User: The target is the RNA polymerase sigma-70 region 4 domain-containing protein from Eubacterium.

Target sequence: MDTKKMFEEYWNNKAKIVLCENLIENRKMDMLPSMTQTLSHAPKGKGNESGVERSVIDRMEDDLIISYTNTMEKAKASITAVDKLLKVLNPKARGIVEERYIEKGTVEEIAEKFDLSVSTVNRTIKNTFETLDRISQYIV

Starting nanobody, numbered sequentially along the chain: QVQLQESGGGLVQAGGSLRLSCAASGSVLRSSLVTWYRQAPGKQREWVATMFLSGRPYYASSVEGRFTLSRDNAKNTVYLQMNSLKPEDTAVYYCNLLKRRGSYWGQGTQVTVSS

Expert: All structures and outcomes here come from computation, and none is an experimental measurement.

User: What does F52A+R56G do to the nanobody?

Expert: This mutant ranks better and becomes the template. In CDR2, F52 lies against the target's A15 and L19, whereas the small A52 touches W11. R56 has no steady partner, but G56 hydrogen-bonds through its backbone to the target's N12. Binder T50 also reaches A15, and S54 bonds to K104. Shedding two bulky side chains may let the loop settle closer, though neither swap can be credited alone.

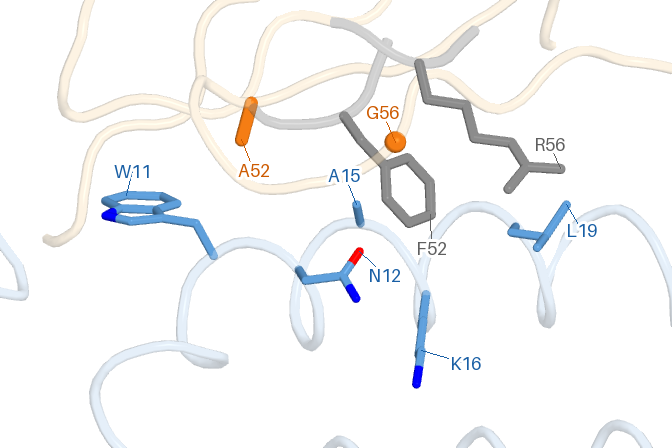
F52A+R56G near the target's W11, N12, A15, K16 and L19, with old side chains gray, new ones orange and target residues blue. In every panel, a dashed line is a polar contact in that particular model; the text counts only contacts that most of the models share.

User: What about R30S+S32Y+L33I in CDR1?

Expert: It ranks far worse than the template. S30 gives up R30's salt bridge to the target's E109 and its hold on K104. Y32 adds packing against W11 and a hydrogen bond to E103, while I33 keeps leucine's partners, W11, K14 and A15. The pose shifts, and the tyrosine's gains apparently fail to cover the losses.

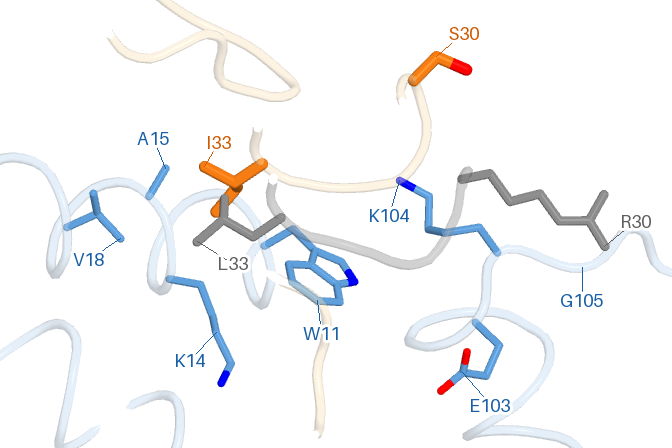
L33I and R30S with the target's W11, K14, A15, V18 and E103 to G105.

User: And Y58W+L98F?

Expert: Expect a much weaker binder. Y58 hydrogen-bonds to the target's N12 and rests on A15, K16 and L19. Tryptophan lacks the hydroxyl and keeps only A15 and L19. In CDR3, F98 reaches the target's V18, where L98 only grazes W11 and K14, but binder W47 loses V18. The larger rings may disturb the fit.

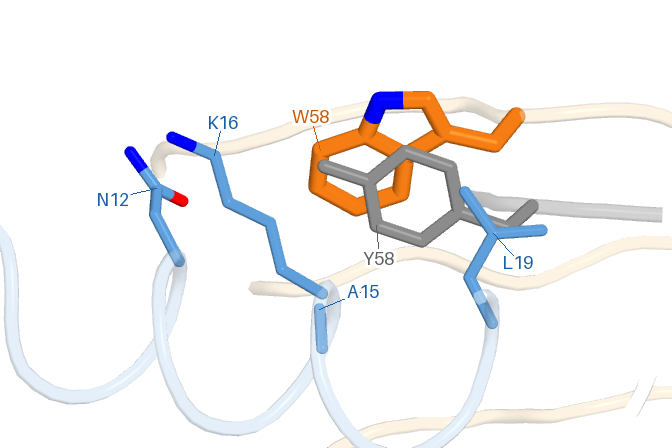
Y58W beside the target's N12, A15, K16 and L19.

User: How does L53P+S54P+R100Y fare?

Expert: It ranks far worse. Both prolines touch the target's W11, but S54's hydrogen bond to K104 disappears, as does G56's to N12. Y100 trades arginine's salt bridges with the target's D83 and E98 for packing on Y10, keeping I102. Consecutive prolines restrict the backbone and could distort CDR2, although the swaps are not separated here.

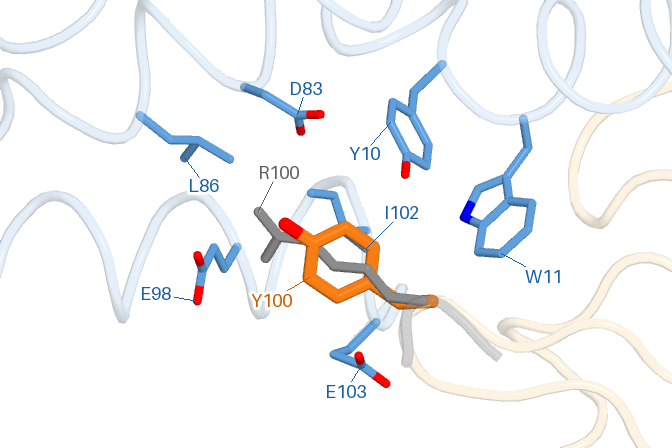
R100Y among the target's Y10, W11, D83, L86, E98, I102 and E103.

User: What happens with S31P+R100Y?

Expert: The ranking is about the same, so the template stays. P31 loses serine's hydrogen bond to the target's E103 but nestles against W11, E103 and K104. Y100 replaces the salt bridges with a hydrogen bond to E98 and lies against Y10, E98 and I102. The pose moves, and binder R30 lets go of K104 and E109, so gains and losses seem to cancel.

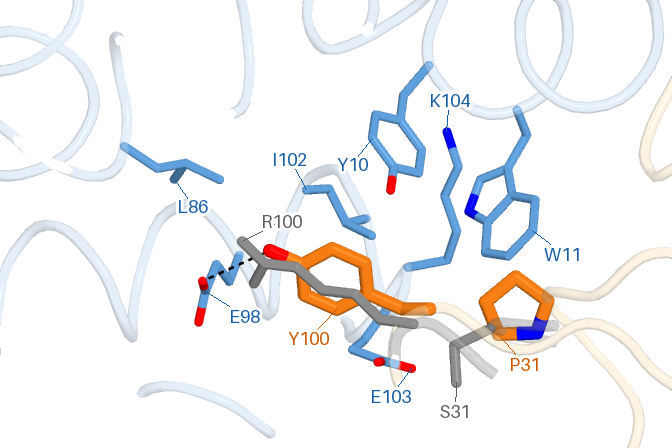
R100Y and S31P with the target's Y10, W11, L86, E98 and I102 to K104.

User: How about S32M+L98V+R100I?

Expert: This one is expected to be a far weaker binder. M32 finds no steady partner, and V98 only brushes the target's W11. I100 touches Y10 and I102 but has no polar group for D83 or E98. That may matter, as may the hydrogen bonds lost from binder S54 and G56, despite a new salt bridge from K99 to the target's E103.

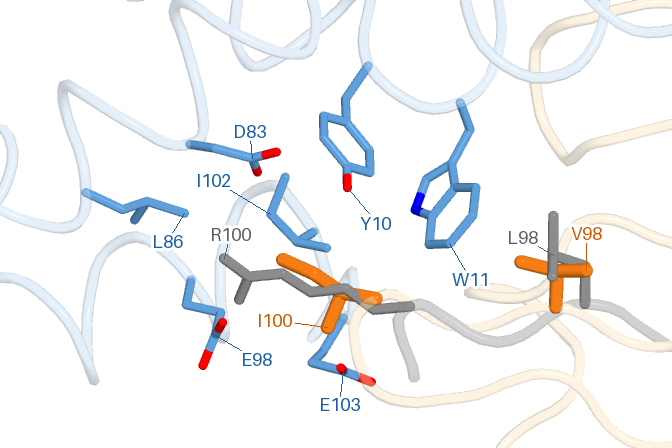
R100I and L98V, shown with target residues including Y10, W11, D83, E98 and I102.

User: What comes of R30S+S54A+Y58L?

Expert: The mutant ranks far worse. Each swap removes a polar link to the target: R30's to K104 and E109, S54's to K104, and Y58's to N12. L58 holds only L19 of the helix surface that tyrosine covers. The smaller side chains probably leave too little in contact.

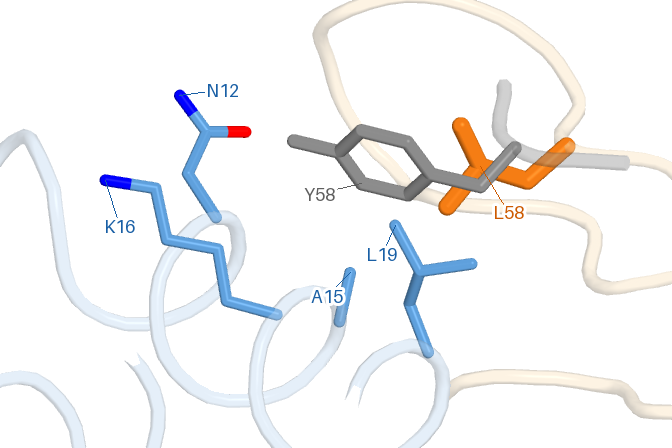
Y58L facing the target's N12, A15, K16 and L19.

User: And L33W+G55Q+R100L?

Expert: A much weaker binder is predicted. The pose changes, with W33 sitting on the target's A15, K16 and L19 instead of leucine's W11, K14 and A15. Q55 hardly reaches K16, much as G55 hardly reaches N12. L100 touches W11, I102 and E103 but forfeits the salt bridges. Tryptophan may be too bulky for leucine's place, pushing the binder along the helix.

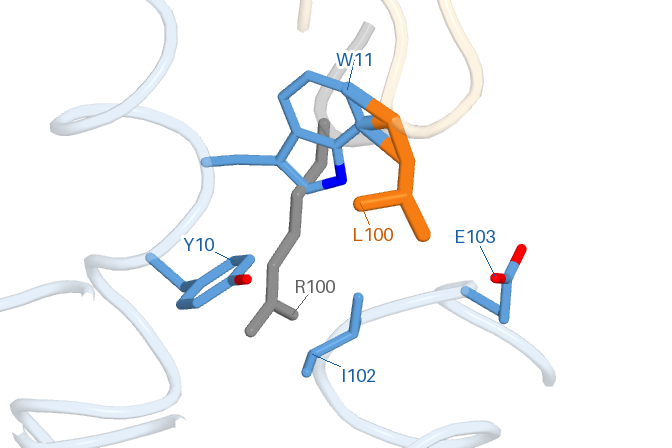
R100L near the target's Y10, W11, I102 and E103, with the old binder laid onto the new pose.

User: What does L33I+S54D give?

Expert: Essentially no change in rank, and the template is retained. I33 adds the target's V18 to W11, K14 and A15, and the acidic D54 turns a hydrogen bond with K104 into a salt bridge. These gains may be offset elsewhere, as binder W47 leaves V18, T50 leaves A15 and G56 loses N12.

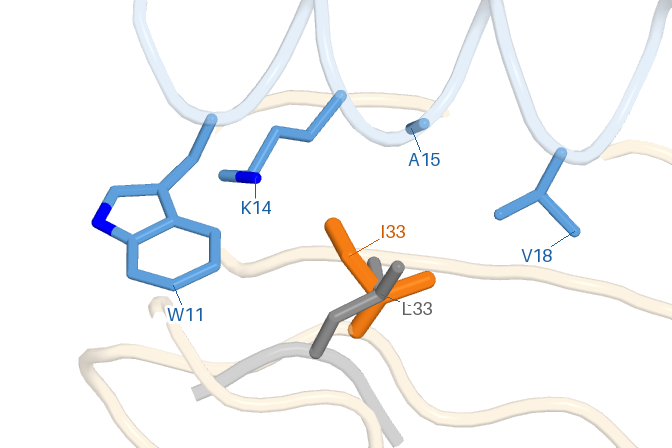
L33I against the target's W11, K14, A15 and V18.

User: What about S32D+L33P?

Expert: It ranks far below the template. D32, like serine, merely skims the target's W11, so its charge gains no partner. P33 keeps W11 and A15 but loses K14. Proline's short ring probably fills this site less well, and it also removes a backbone hydrogen-bond donor.

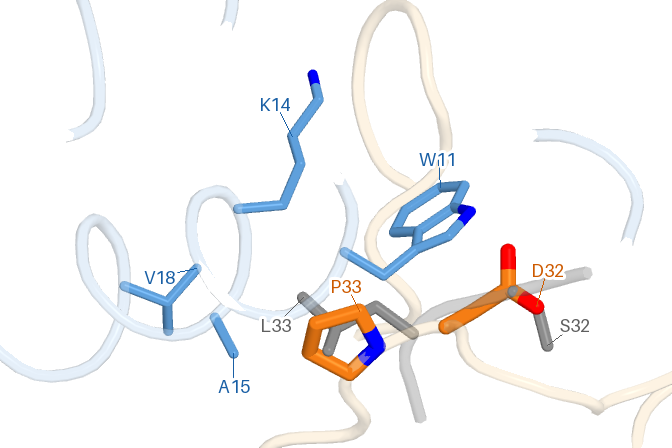
L33P and S32D with the target's W11, K14, A15 and V18.

User: How does S54A+Y58H compare?

Expert: It ranks worse. A54 cannot hydrogen-bond to the target's K104 as serine does. H58 retains L19 but drops A15, K16 and the bond to N12. Histidine is aromatic and polar, yet seems too short to span the same stretch of helix as tyrosine.

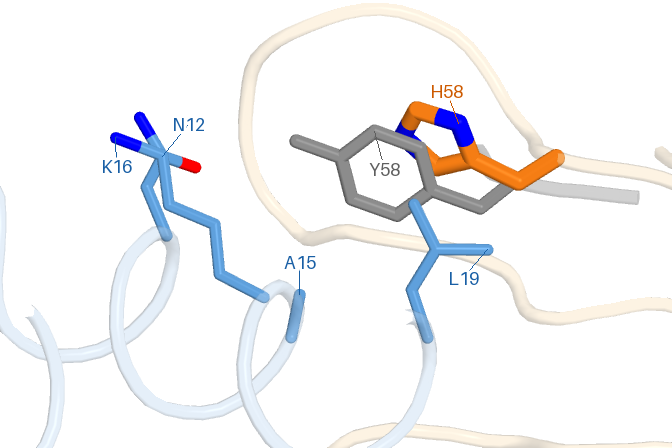
Y58H alongside the target's N12, A15, K16 and L19.

User: And S31T+L53P+Y58G?

Expert: This mutant is expected to be a much weaker binder. T31 touches the target's E103 and K104 but lacks serine's hydrogen bond, and P53 contacts W11 in place of leucine's K104. G58 has no side chain and scarcely meets L19. Removing the tyrosine is a plausible cause, though the proline could contribute.

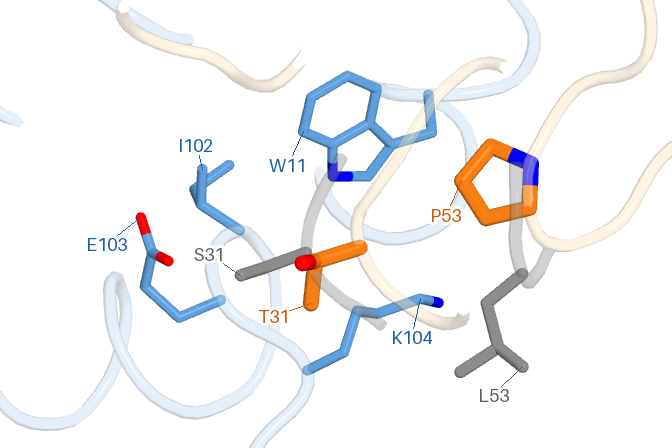
S31T and L53P near the target's W11, I102, E103 and K104.

User: What happens with S31P+L33I+R100Y?

Expert: It ranks better and takes over as the template. P31 exchanges serine's hydrogen bond for packing on the target's W11, E103 and K104, and I33 extends leucine's contacts to V18. Y100 gives up the salt bridges but lies against Y10, E98 and I102 and hydrogen-bonds to E98. In the shifted pose, binder R30 releases K104 and E109, while Y37 bonds to N22 and T50 meets L19.

Since S31P+R100Y alone ranks level with the previous template, L33I makes the difference in this combination. L33 also reaches V18 in that double mutant, so the advantage may lie in how isoleucine's branched shape seats the binder.

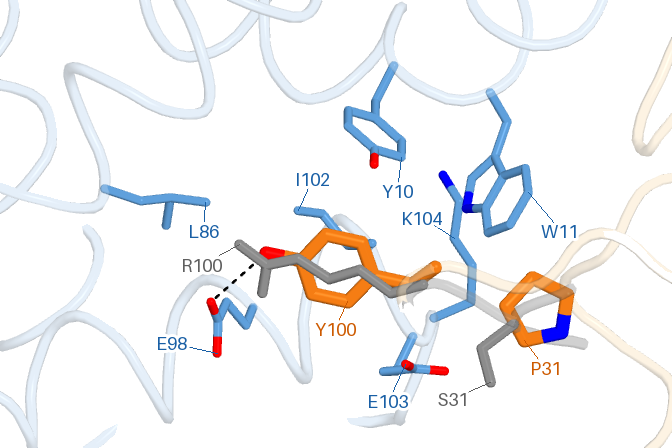
R100Y and S31P beside the target's Y10, W11, L86, E98 and I102 to K104.

User: What does S32Y+L53A+S54D do?

Expert: It ranks far worse than the new template. Y32 again gains the target's W11 and E103, but A53 loses leucine's packing on W11 and K104. D54 gives up the hydrogen bond that S54 now makes to N12, and forms no salt bridge with K104 this time. Binder Y37 also leaves N22. Stripping CDR2 of these contacts likely outweighs the added ring.

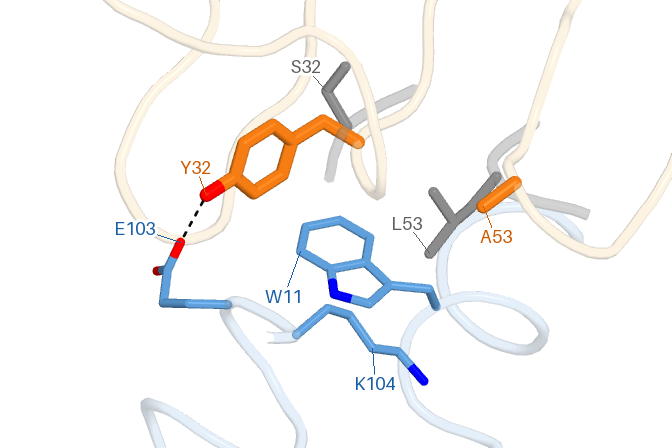
S32Y and L53A around the target's W11, E103 and K104.

User: How about I33V+S54R+Y100D?

Expert: The prediction is a far weaker binder. V33 keeps only the target's A15, losing W11, K14 and V18, and R54 loses the bond to N12. D100 abandons Y10, E98 and I102 and puts a negative charge near the target's E103. Repulsion and lost packing probably both hurt, even though binder R101 gains a salt bridge with D83.

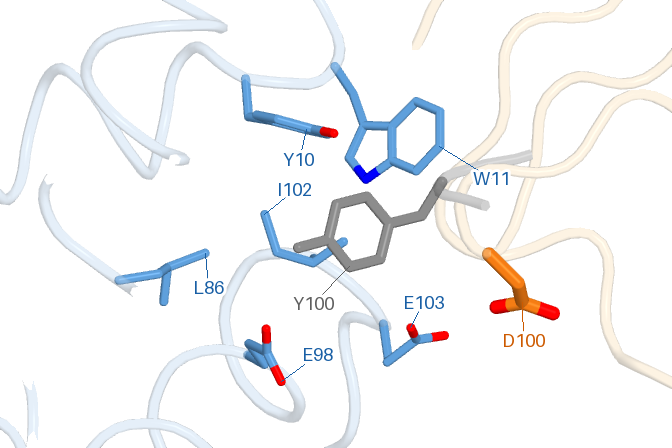
Y100D among the target's Y10, W11, L86, E98, I102 and E103.

User: And S32H+T50D+L98V?

Expert: This ranks far worse. H32 and V98 stay marginal to the interface, like the residues they replace. D50 touches the target's L19 as threonine does, while binder Y37 loses its packing on N22, and W47 and S61 gain N26. The contacts explain little here, although a charge against hydrophobic L19 may be costly.

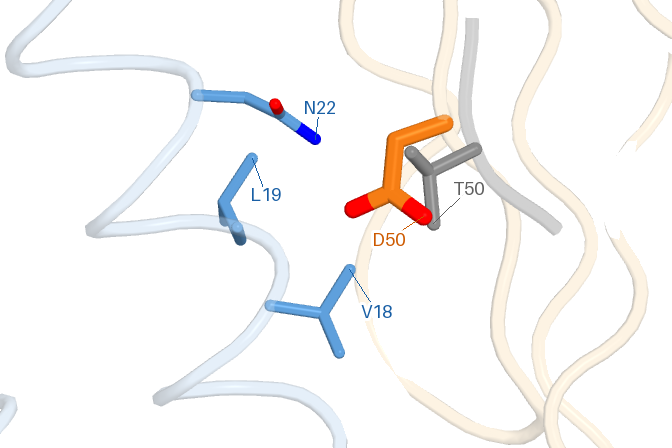
T50D next to the target's V18, L19 and N22.

User: What is the effect of P31H+L98V+R101W?

Expert: Expect a far weaker binder. H31 only grazes the target's W11 and K104, where proline fits closely, and V98 picks up V18. W101 rests on E103 but sacrifices arginine's salt bridge to E98, and binder Y100 loses E98 too. Releasing that glutamate while loosening position 31 could account for the drop.

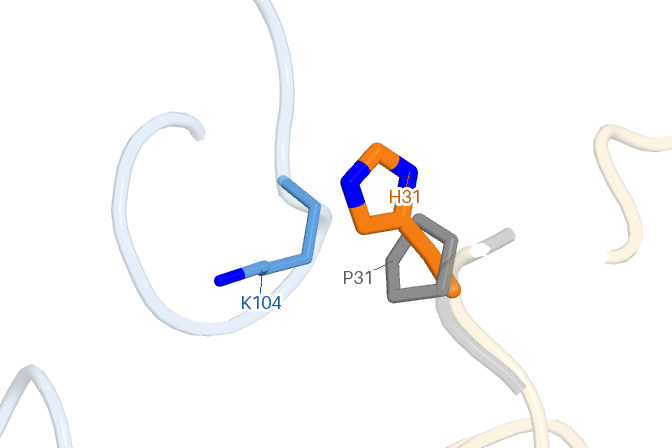
P31H near the target's K104, with the old binder superposed on the new pose.

User: How does R30Q+P31D+T35E turn out?

Expert: It ranks much worse. Q30 has no steady contact, though R30 has little to lose in this template. D31 keeps the target's K104 but leaves W11 and E103. E35 hydrogen-bonds to N22, which threonine only brushes, yet binder Y37 stops packing there and Y100 loses E98. An acid may be a poor substitute for proline so near the target's E103.

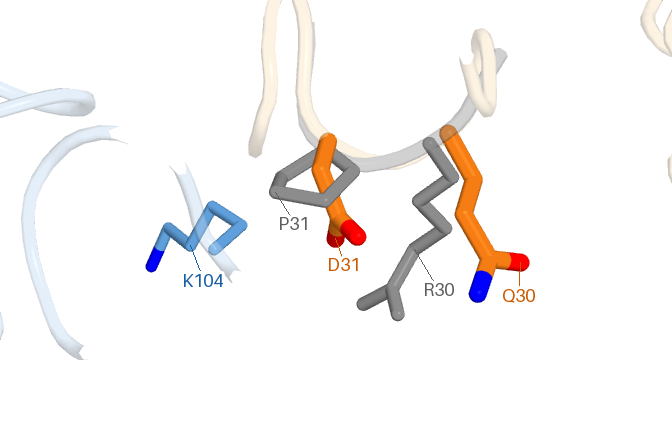
P31D and R30Q by the target's K104, with the old binder laid onto the new pose.

User: Which design is best overall?

Expert: The one carrying S31P+L33I+F52A+R56G+R100Y. It ranks far better than the starting nanobody, and its interface is predicted with confidence.

Final sequence: QVQLQESGGGLVQAGGSLRLSCAASGSVLRPSIVTWYRQAPGKQREWVATMALSGGPYYASSVEGRFTLSRDNAKNTVYLQMNSLKPEDTAVYYCNLLKYRGSYWGQGTQVTVSS

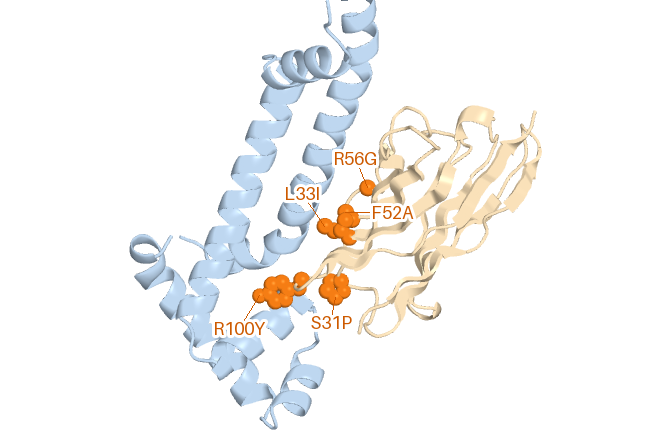
The whole final complex, with the target pale blue, the binder pale orange and side chains that differ from the start as orange spheres.

User: What does this target want from a binder?

Expert: The predictions favor close packing along the target's helix from Y10 to N22 and on the patch from E98 to K104. Compact nonpolar side chains suit binder positions 31 and 33: proline against W11, E103 and K104, and isoleucine against W11, K14, A15 and V18. Tyrosine at 100 joins them well, covering Y10 and I102 and sharing E98 with the positively charged R101.

In CDR2, the predictions favor small residues at 52 and 56, taken as a pair, with L53 on the target's W11 and K104, S54 bonding to N12, and T50 and Y58 on L19. Framework Y37 and W47 cover N22.

Most cautions come from combined swaps, so individual blame is uncertain. The predictions disfavor replacing Y58, L98 or S32, putting prolines at 53 and 54, using tryptophan, proline or valine at 33, and placing acids against L19 or near E103. An added contact seldom appears to help when the same mutant loosens those already in place.